# Nanobody substitutions against Immunity protein 8

The target was Immunity protein 8 from Paenibacillaceae: MEQVGLTYRLETDGAVYKNESVEASVITDIIYGFDSNWEDFIVLEPSLPLEDSIYLQAATEGEGLGGIIVEIRFVYADESFKHYDYKTTDKGEVIRMFLEYWGAQKLPDLSQWNDVTSTFS

The starting nanobody, numbered sequentially along its chain, was: EVQLVESGGGLVQPGGSLRLSCAASGFSLHNGMNSWVRQAPGKGLEWIGRITPMGHKKYNPSLKSLVTISRDNSKNTLYLQMNSLRAEDTATYYCATRDMNVGTENAPEYWGQGTTVTVSS

Co-folded model of the target and the binder:
């Protein structure tokens, strides 16, 4: 018998969705609603690390041409961490990353992402 | 033991400014979602704003023009700058942090004891 899988907490702009309230439509609507003239934000946090990842986050890049920064953090057994970011204007790819992270427990492909861990020292 | 200690409260005249501090020990603030919350006498909690581990800020829209949140990671201190204070800003101000490095809906949330701001002529 398989154990119950990961549960998730979703947080956006002053609202918290517990696992039973997290739905594909909620994630999709939040990210499609991003407006780069506003400080929009979403974070997904699994109940246990997903391949060492403790969250996936997206936020608008302030005023401008629809920029979104996506961020992922990994925490390892020795309590060290790594943090990566990715910038895009494509809401569709961001939605896909979040839906796969939540619905398929699959990390985004980090090959085009930047390691920004040193910005936290 | 995790501790958050607010300071900087006191009596201020209408139109004045204050900067509140929240010094953290036992937890590095850049590993958490850091928030300021206030409670006016006889009222419920009112969210002021938050800063993410990566430094993304969001404010309560009704307070956005009056407040600025910042964080100094080297001093492990969260700040709330308040300007153009009014009588309705009289409240106890709390900082809070939720540990985001453990990846769970039940991640610990820590609160300070609060600092009182009184705006009175």
């Amino acid at each position: 018998m398989e154990q119950v899988g990961l549960t998730y907490r979703l947080e956006t702009d002053g609202a918290v969705y517990k696992n039973e309230s997290v739905e594909a439509s909620v994630i999709t609507d939040i990210i499609y609603g991003f407006d780069s003239n506003w400080e929009d934000f979403i974070v997904l946090e699994p109940s246990l690390p997903l391949e060492d990842s403790i969250y996936l986050q997206a936020a608008t890049e302030g005023e401008g041409l629809g920029g979104i920064i996506v961020e992922i953090r990994f925490v390892y057994a020795d309590e060290s961490f790594k943090h990566y970011d990715y910038k895009t204007t494509d809401k569709g790819e961001v939605i896909r990353m979040f839906l796969e992270y939540w619905g398929a427990q699959k990390l985004p492909d980090l090959s085009q992402w930047n390691d920004v861990t040193s910005t936290f020292s | 033991e995790v501790q958050l200690v607010e300071s900087g409260g006191g009596l201020v005249q209408p139109g004045g400014s204050l900067r509140l501090s929240c010094a953290a020990s036992g937890f590095s603030l850049h590993n958490g979602m850091n928030s300021w919350v206030r409670q006016a006498p006889g009222k419920g909690l009112e969210w002021i704003g938050r800063i993410t581990p990566m430094g993304h800020k969001k404010y309560n829209p009704s307070l956005k023009s009056l407040v600025t949140i910042s964080r100094d990671n080297s001093k492990n201190t969260l700040y709330l700058q308040m300007n153009s204070l009014r009588a309705e800003d009289t409240a106890t101000y709390y900082c809070a942090t939720r540990d985001m490095n453990v990846g769970t809906e039940n991640a610990p949330e820590y609160w300070g004891q609060g600092t009182t701001v009184t705006v009175s002529s």

All structures and binding changes described here were computed, not measured in the lab.

## CDR1, CDR2 and the CDR3 loop

In round 1, the H30I form of the binder was predicted to grip the target about as tightly as the starting design. His30, in CDR1, lay against the target's Phe81 and Phe120. Isoleucine kept only Phe120, and the binder's Met54 lost contact with target Tyr55 and Gln57. These losses apparently cost little, but the starting design remained the incumbent, the best design so far.

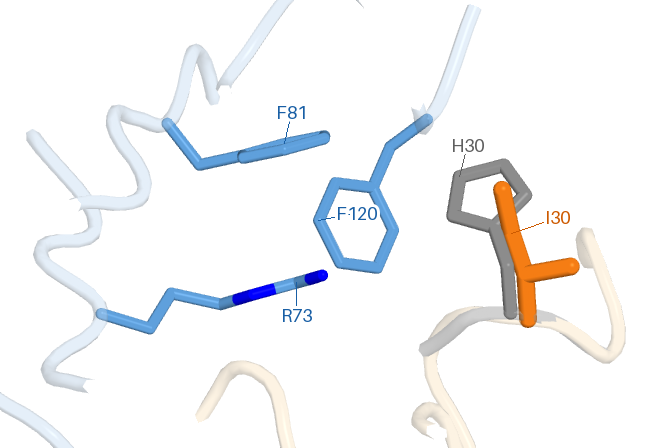
H30I beside target Arg73, Phe81 and Phe120, with the old side chain in gray, the new one in orange and target residues in blue. Only one of the repeated predictions is pictured each time, with dashes for its possible hydrogen bonds; some don't hold up in repeat predictions, and the text doesn't count them.

Round 2 combined M54Y, N101L and E105P, and the prediction was far worse binding. In CDR2, Met54 had rested on target Tyr55, Gln57, Glu71 and His83. In CDR3, Asn101 had hydrogen-bonded to target Arg73, while Glu105 had no steady partner. The variant could not be placed reliably. Leucine's side chain cannot hydrogen-bond and proline restricts the backbone, but no single substitution could be blamed.

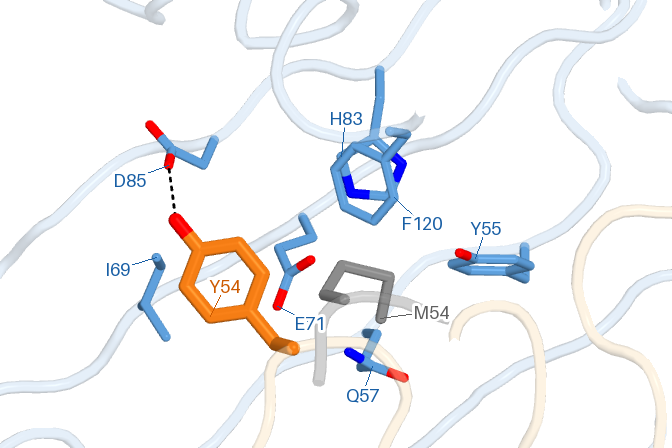
M54Y among target Tyr55, Gln57, Glu71, His83 and Asp85.

Adding G103I in round 3 was expected to weaken binding. The binder's Gly103 had only grazed target Pro46, Ser47, Leu48 and Ile54, and isoleucine left no dependable model of the complex. Its branched hydrocarbon side chain may have been too bulky for this part of CDR3.

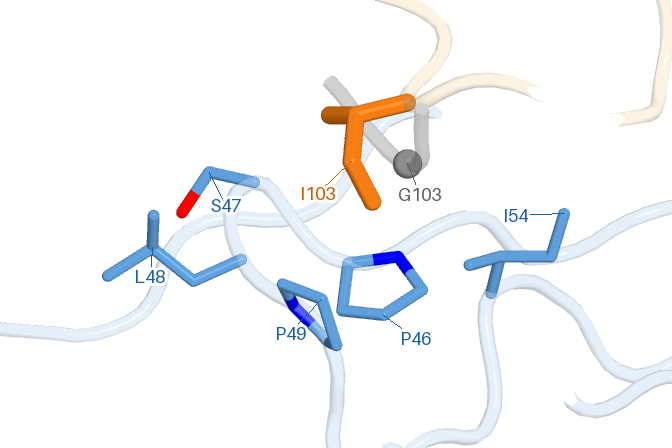
G103I beside target Pro46, Ser47, Leu48, Pro49 and Ile54.

Following E105D in round 4, predicted binding was essentially unaltered. The binder's Glu105 had made no lasting contact, whereas the shorter aspartate sat against target Ser47, with a hydrogen bond between their backbones. The added contact brought no clear benefit, so the incumbent stayed.

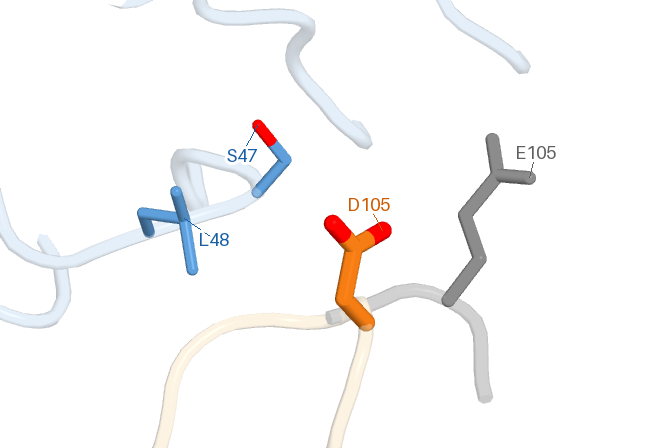
E105D near target Ser47 and Leu48, with the old binder laid onto the new pose.

For H30W, K57E and R98W in round 5, the computed change in binding was a large decrease. Arg98, in CDR3, had formed salt bridges with target Glu11 and Glu45, which tryptophan cannot do. The other substitutions enlarged the binder's side chain beside target Phe120 and put an acid near target Glu39. With no trustworthy pose, their effects could not be separated.

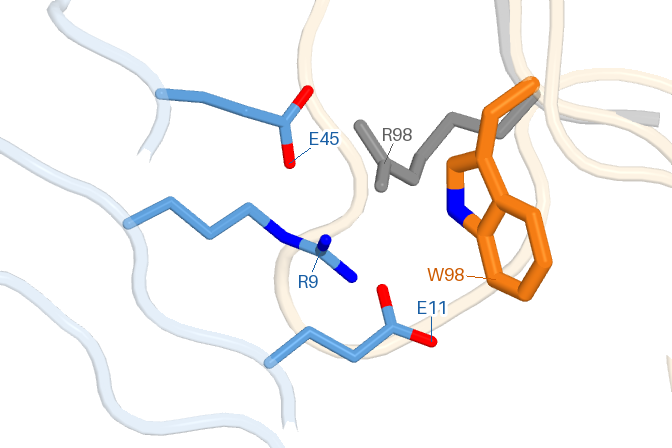
R98W near target Arg9, Glu11 and Glu45, with the variant laid onto the earlier design's pose.

In round 6, the binder carrying N101W, G103L and E105W was predicted to hold the target far less tightly. Its Asn101 had fitted against target Ile54 and Val75 while bonding to Arg73. No convincing complex emerged, perhaps because so much added bulk crowded a short stretch of CDR3.

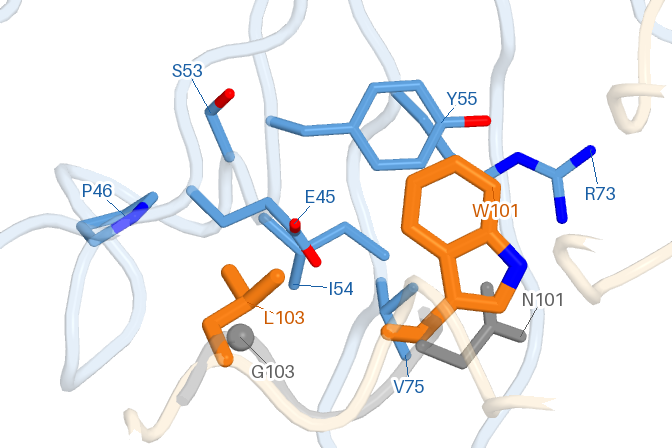
N101W and G103L near target Pro46, Ile54, Arg73 and Val75, with the variant laid onto the earlier design's pose.

The verdict on R50L, M100I and N101K in round 7 was much worse predicted binding. The binder's Arg50 had leaned on target Phe41, and its Met100 on target Glu45 and Tyr55. The variant's placement was uncertain. Lysine at 101 may have been repelled by target Arg73, though the other substitutions could also have disturbed the fit.

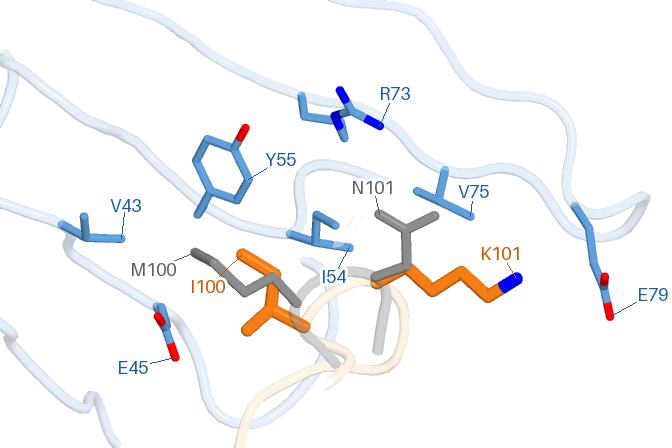
M100I and N101K near target Glu45, Ile54, Tyr55, Arg73 and Val75.

## CDR3 and the target surface around Pro46

Adding K57T, K58G and T104Y in round 8 was expected to tighten binding, and this variant became the incumbent. The binder's Thr104 had made a backbone hydrogen bond with target Pro46. Tyrosine spread across target Thr7, Tyr8, Arg9, Glu45, Pro46 and Ser47 and hydrogen-bonded to Thr7. A broad ring with a polar tip plausibly suited this partly polar surface.

In CDR2, Thr57 gained a hydrogen bond to target Glu39, while Gly58 gave up lysine's contact with target Asp13. The tyrosine made the most visible difference, but the credit belonged to the substitutions as a group.

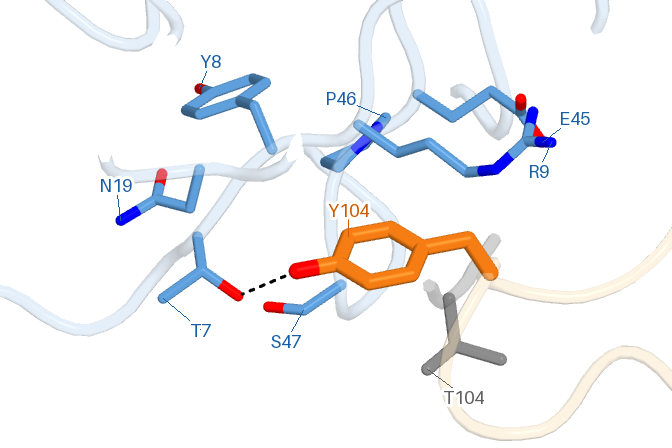
T104Y beside target Thr7, Tyr8, Arg9, Glu45, Pro46 and Ser47.

Following G103T in round 9, modelled binding was enhanced, and the substitution was carried forward. Where glycine had hardly reached the target, threonine nestled against its Ser47, Leu48, Pro49 and Ile54. Smaller and more polar than the isoleucine tried earlier, it may have filled the space without crowding it. Elsewhere, the binder's Arg50 gained a salt bridge with target Asp13 and its His30 bonded to the backbone of target Phe120, although its Thr57 lost the bond to target Glu39.

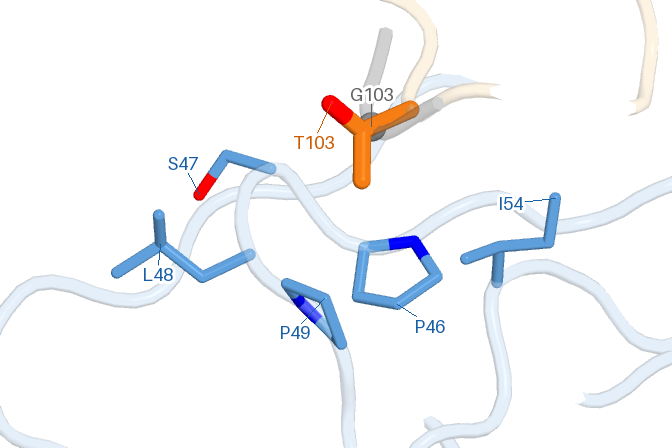
G103T beside target Pro46, Ser47, Leu48, Pro49 and Ile54.

For N101G, V102G and T103G in round 10, the computed change was a steep fall in binding. The binder lost Asn101's hydrogen bond to target Arg73 and Thr103's close fit. The glycines merely brushed the surface, and the pose shifted. A run of glycines also makes a loop more flexible, which probably raised the cost of holding it in place.

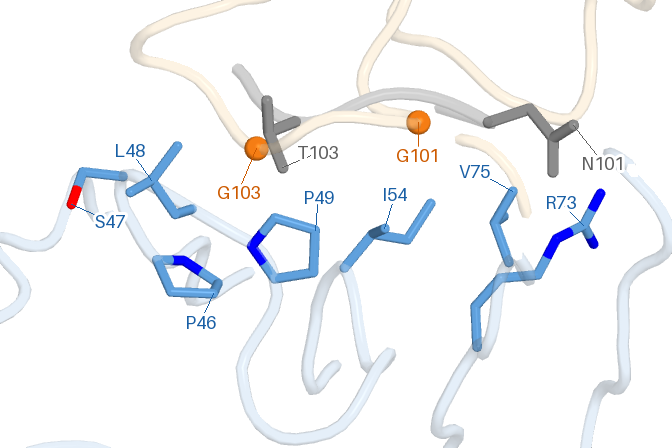
T103G and N101G near target Ser47, Leu48, Pro49, Ile54 and Arg73.

In round 11, the T103F form was predicted to grip far less tightly. Phenylalanine touched the same target residues as threonine, so the local contacts did not explain the drop. Farther away, the binder's Met33 left target Phe41 and its Arg50 lost the salt bridge to target Asp13. Accommodating the ring may have unsettled the rest of the interface.

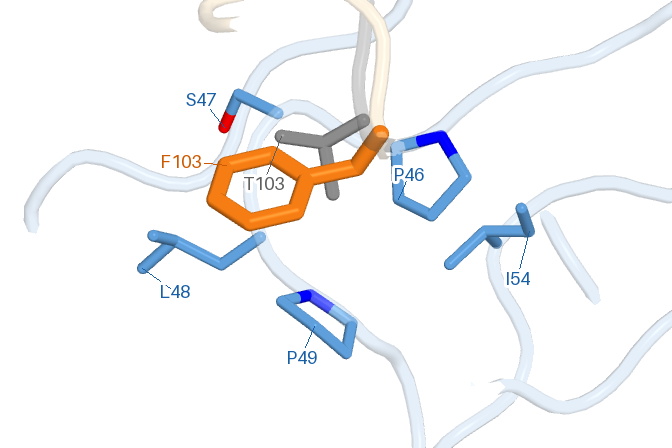
T103F beside target Pro46, Ser47, Leu48, Pro49 and Ile54.

## Around the target's Arg73

For N101D in round 12, the short answer was worse predicted binding. Aspartate turned the hydrogen bond with target Arg73 into a salt bridge and touched target Val75. Meanwhile, the binder's Tyr59 and Lys64 lost their contacts with target Glu39. One possible reason for the drop was that stripping water from a charge beside a hydrophobic residue cost more than the salt bridge repaid.

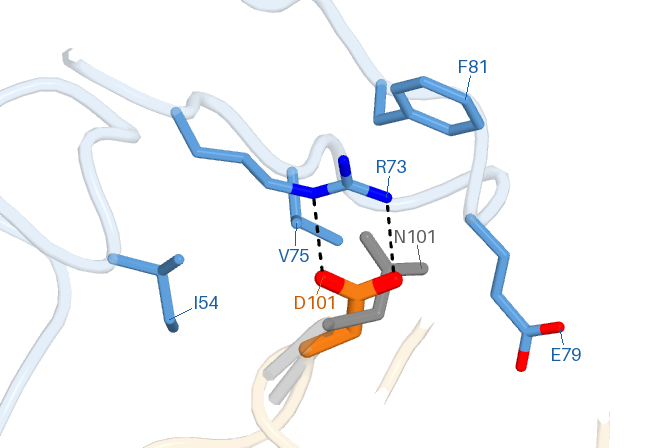
N101D among target Ile54, Arg73, Val75, Glu79 and Phe81.

Adding N31I, N101D and T103S in round 13 was expected to make binding weaker. The binder's Asp101 again paired with target Arg73, but Ile31 in CDR1 could not keep asparagine's hydrogen bond to that arginine. Serine at 103, lacking threonine's methyl group, only skimmed the target loop. Because N101D alone had also fared worse, the cost of the other substitutions remained unclear.

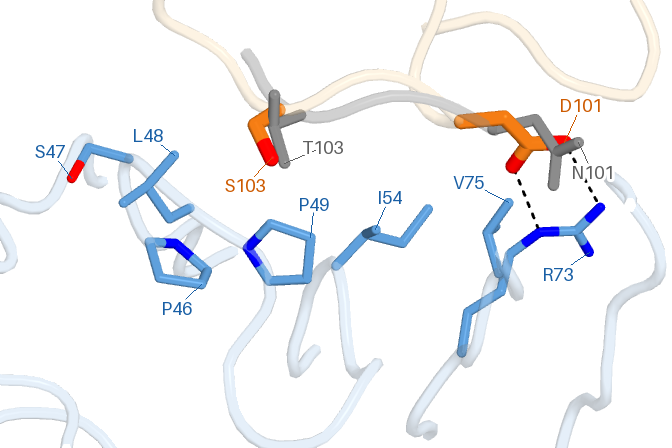
T103S and N101D near target Ser47, Leu48, Pro49, Ile54, Arg73 and Val75.

## The acidic patches facing CDR3 and CDR2

Following R98Y in round 14, predicted binding was sharply reduced. The binder's Arg98 had bridged to target Glu11 and Glu45, despite the like charge of target Arg9 nearby. Tyrosine hydrogen-bonded to Arg9 and Glu45 instead. Neutral hydrogen bonds seemed a poor replacement for a positive charge between the acids.

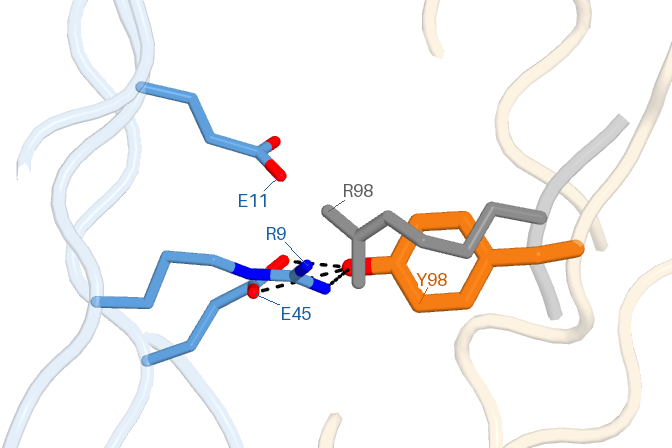
R98Y beside target Arg9, Glu11 and Glu45.

For M54R in round 15, the computed change in binding was an increase, making this variant the incumbent. The binder's Met54 had lain against target Glu71, His83, Val116, Thr119 and Phe120. Arginine kept Glu71, Val116 and Phe120 and added a salt bridge with target Asp85. Its long stem probably preserved much of methionine's packing while carrying a positive charge to the acid.

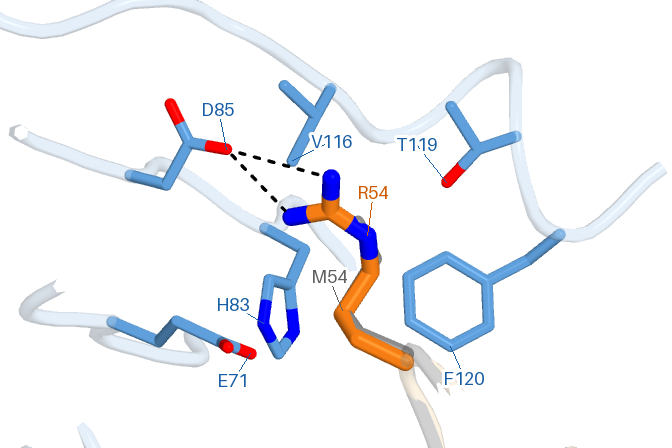
M54R among target Glu71, His83, Asp85, Val116, Thr119 and Phe120.

In round 16, the R98N form was predicted to hold the target far more loosely. Short, neutral asparagine lost the salt bridges to target Glu11 and Glu45 and found no stable partner. The binder shifted, gaining contacts with target Glu39 and Tyr55 but losing the bond from its Asn31 to target Arg73. Together with the tyrosine result, this suggested that Arg98 anchored the binder through both charge and reach.

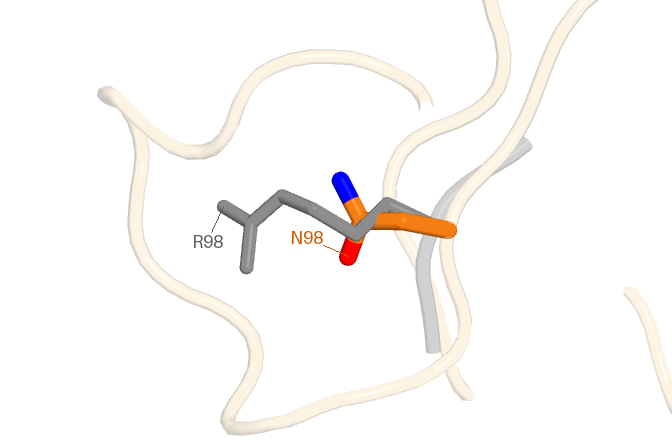
R98N with the old binder laid onto the new pose and no target residue near enough to be drawn.

Round 17 brought R54F, H56I and E105N, and the forecast was far worse binding. Phenylalanine at 54 still lay against the target but lost the salt bridge to its Asp85. Isoleucine at 56 gave up histidine's hydrogen bond to target Glu71, and asparagine at 105 scarcely reached target Ser47, which glutamate had touched in the incumbent. Leaving the target's acids without these polar partners was a plausible cause, though no substitution was tested alone.

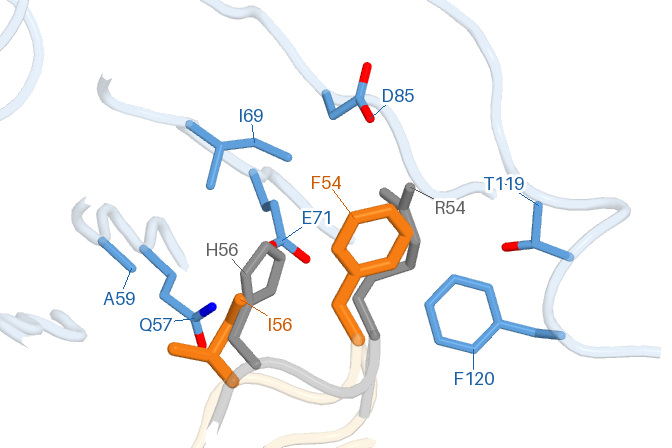
R54F and H56I near target Gln57, Ile69, Glu71, Asp85 and Phe120.

## The whole interface

The best design overall carried M54R, K57T, K58G, G103T and T104Y. It was predicted to bind far better than the start, and its interface was modelled with confidence.

Its sequence was: EVQLVESGGGLVQPGGSLRLSCAASGFSLHNGMNSWVRQAPGKGLEWIGRITPRGHTGYNPSLKSLVTISRDNSKNTLYLQMNSLRAEDTATYYCATRDMNVTYENAPEYWGQGTTVTVSS

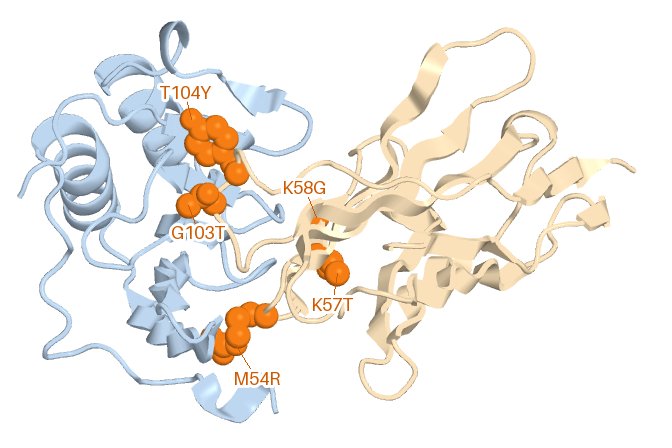
The whole final complex, with the target in pale blue, the binder in pale orange and side chains that differ from the start as orange spheres.

The predictions favored long, positive side chains facing the target's acids: binder Arg98 between target Glu11 and Glu45, and binder Arg54 reaching target Asp85. In CDR3, they favored a compact threonine at 103 against the target loop from Ser47 to Pro49. Tyrosine at 104 covered the neighboring surface, although it was only introduced together with the substitutions at 57 and 58.

The best design also kept neutral hydrogen-bonding partners, with its Asn31 and Asn101 on target Arg73 and its His56 on target Glu71. Its Met33 stayed on target Phe41, a contact that many poorer variants lost. Binder positions 30 and 105 tolerated isoleucine and aspartate, respectively, without gain.

The predictions argued against removing the charge at binder position 98, putting aspartate at 101 or placing a large hydrophobic side chain at 103. They also disfavored combinations that filled CDR3 with glycines or bulky residues, or that made 54 and 56 hydrophobic. A new contact was not enough in itself, and had to be weighed against what changed across the rest of the interface.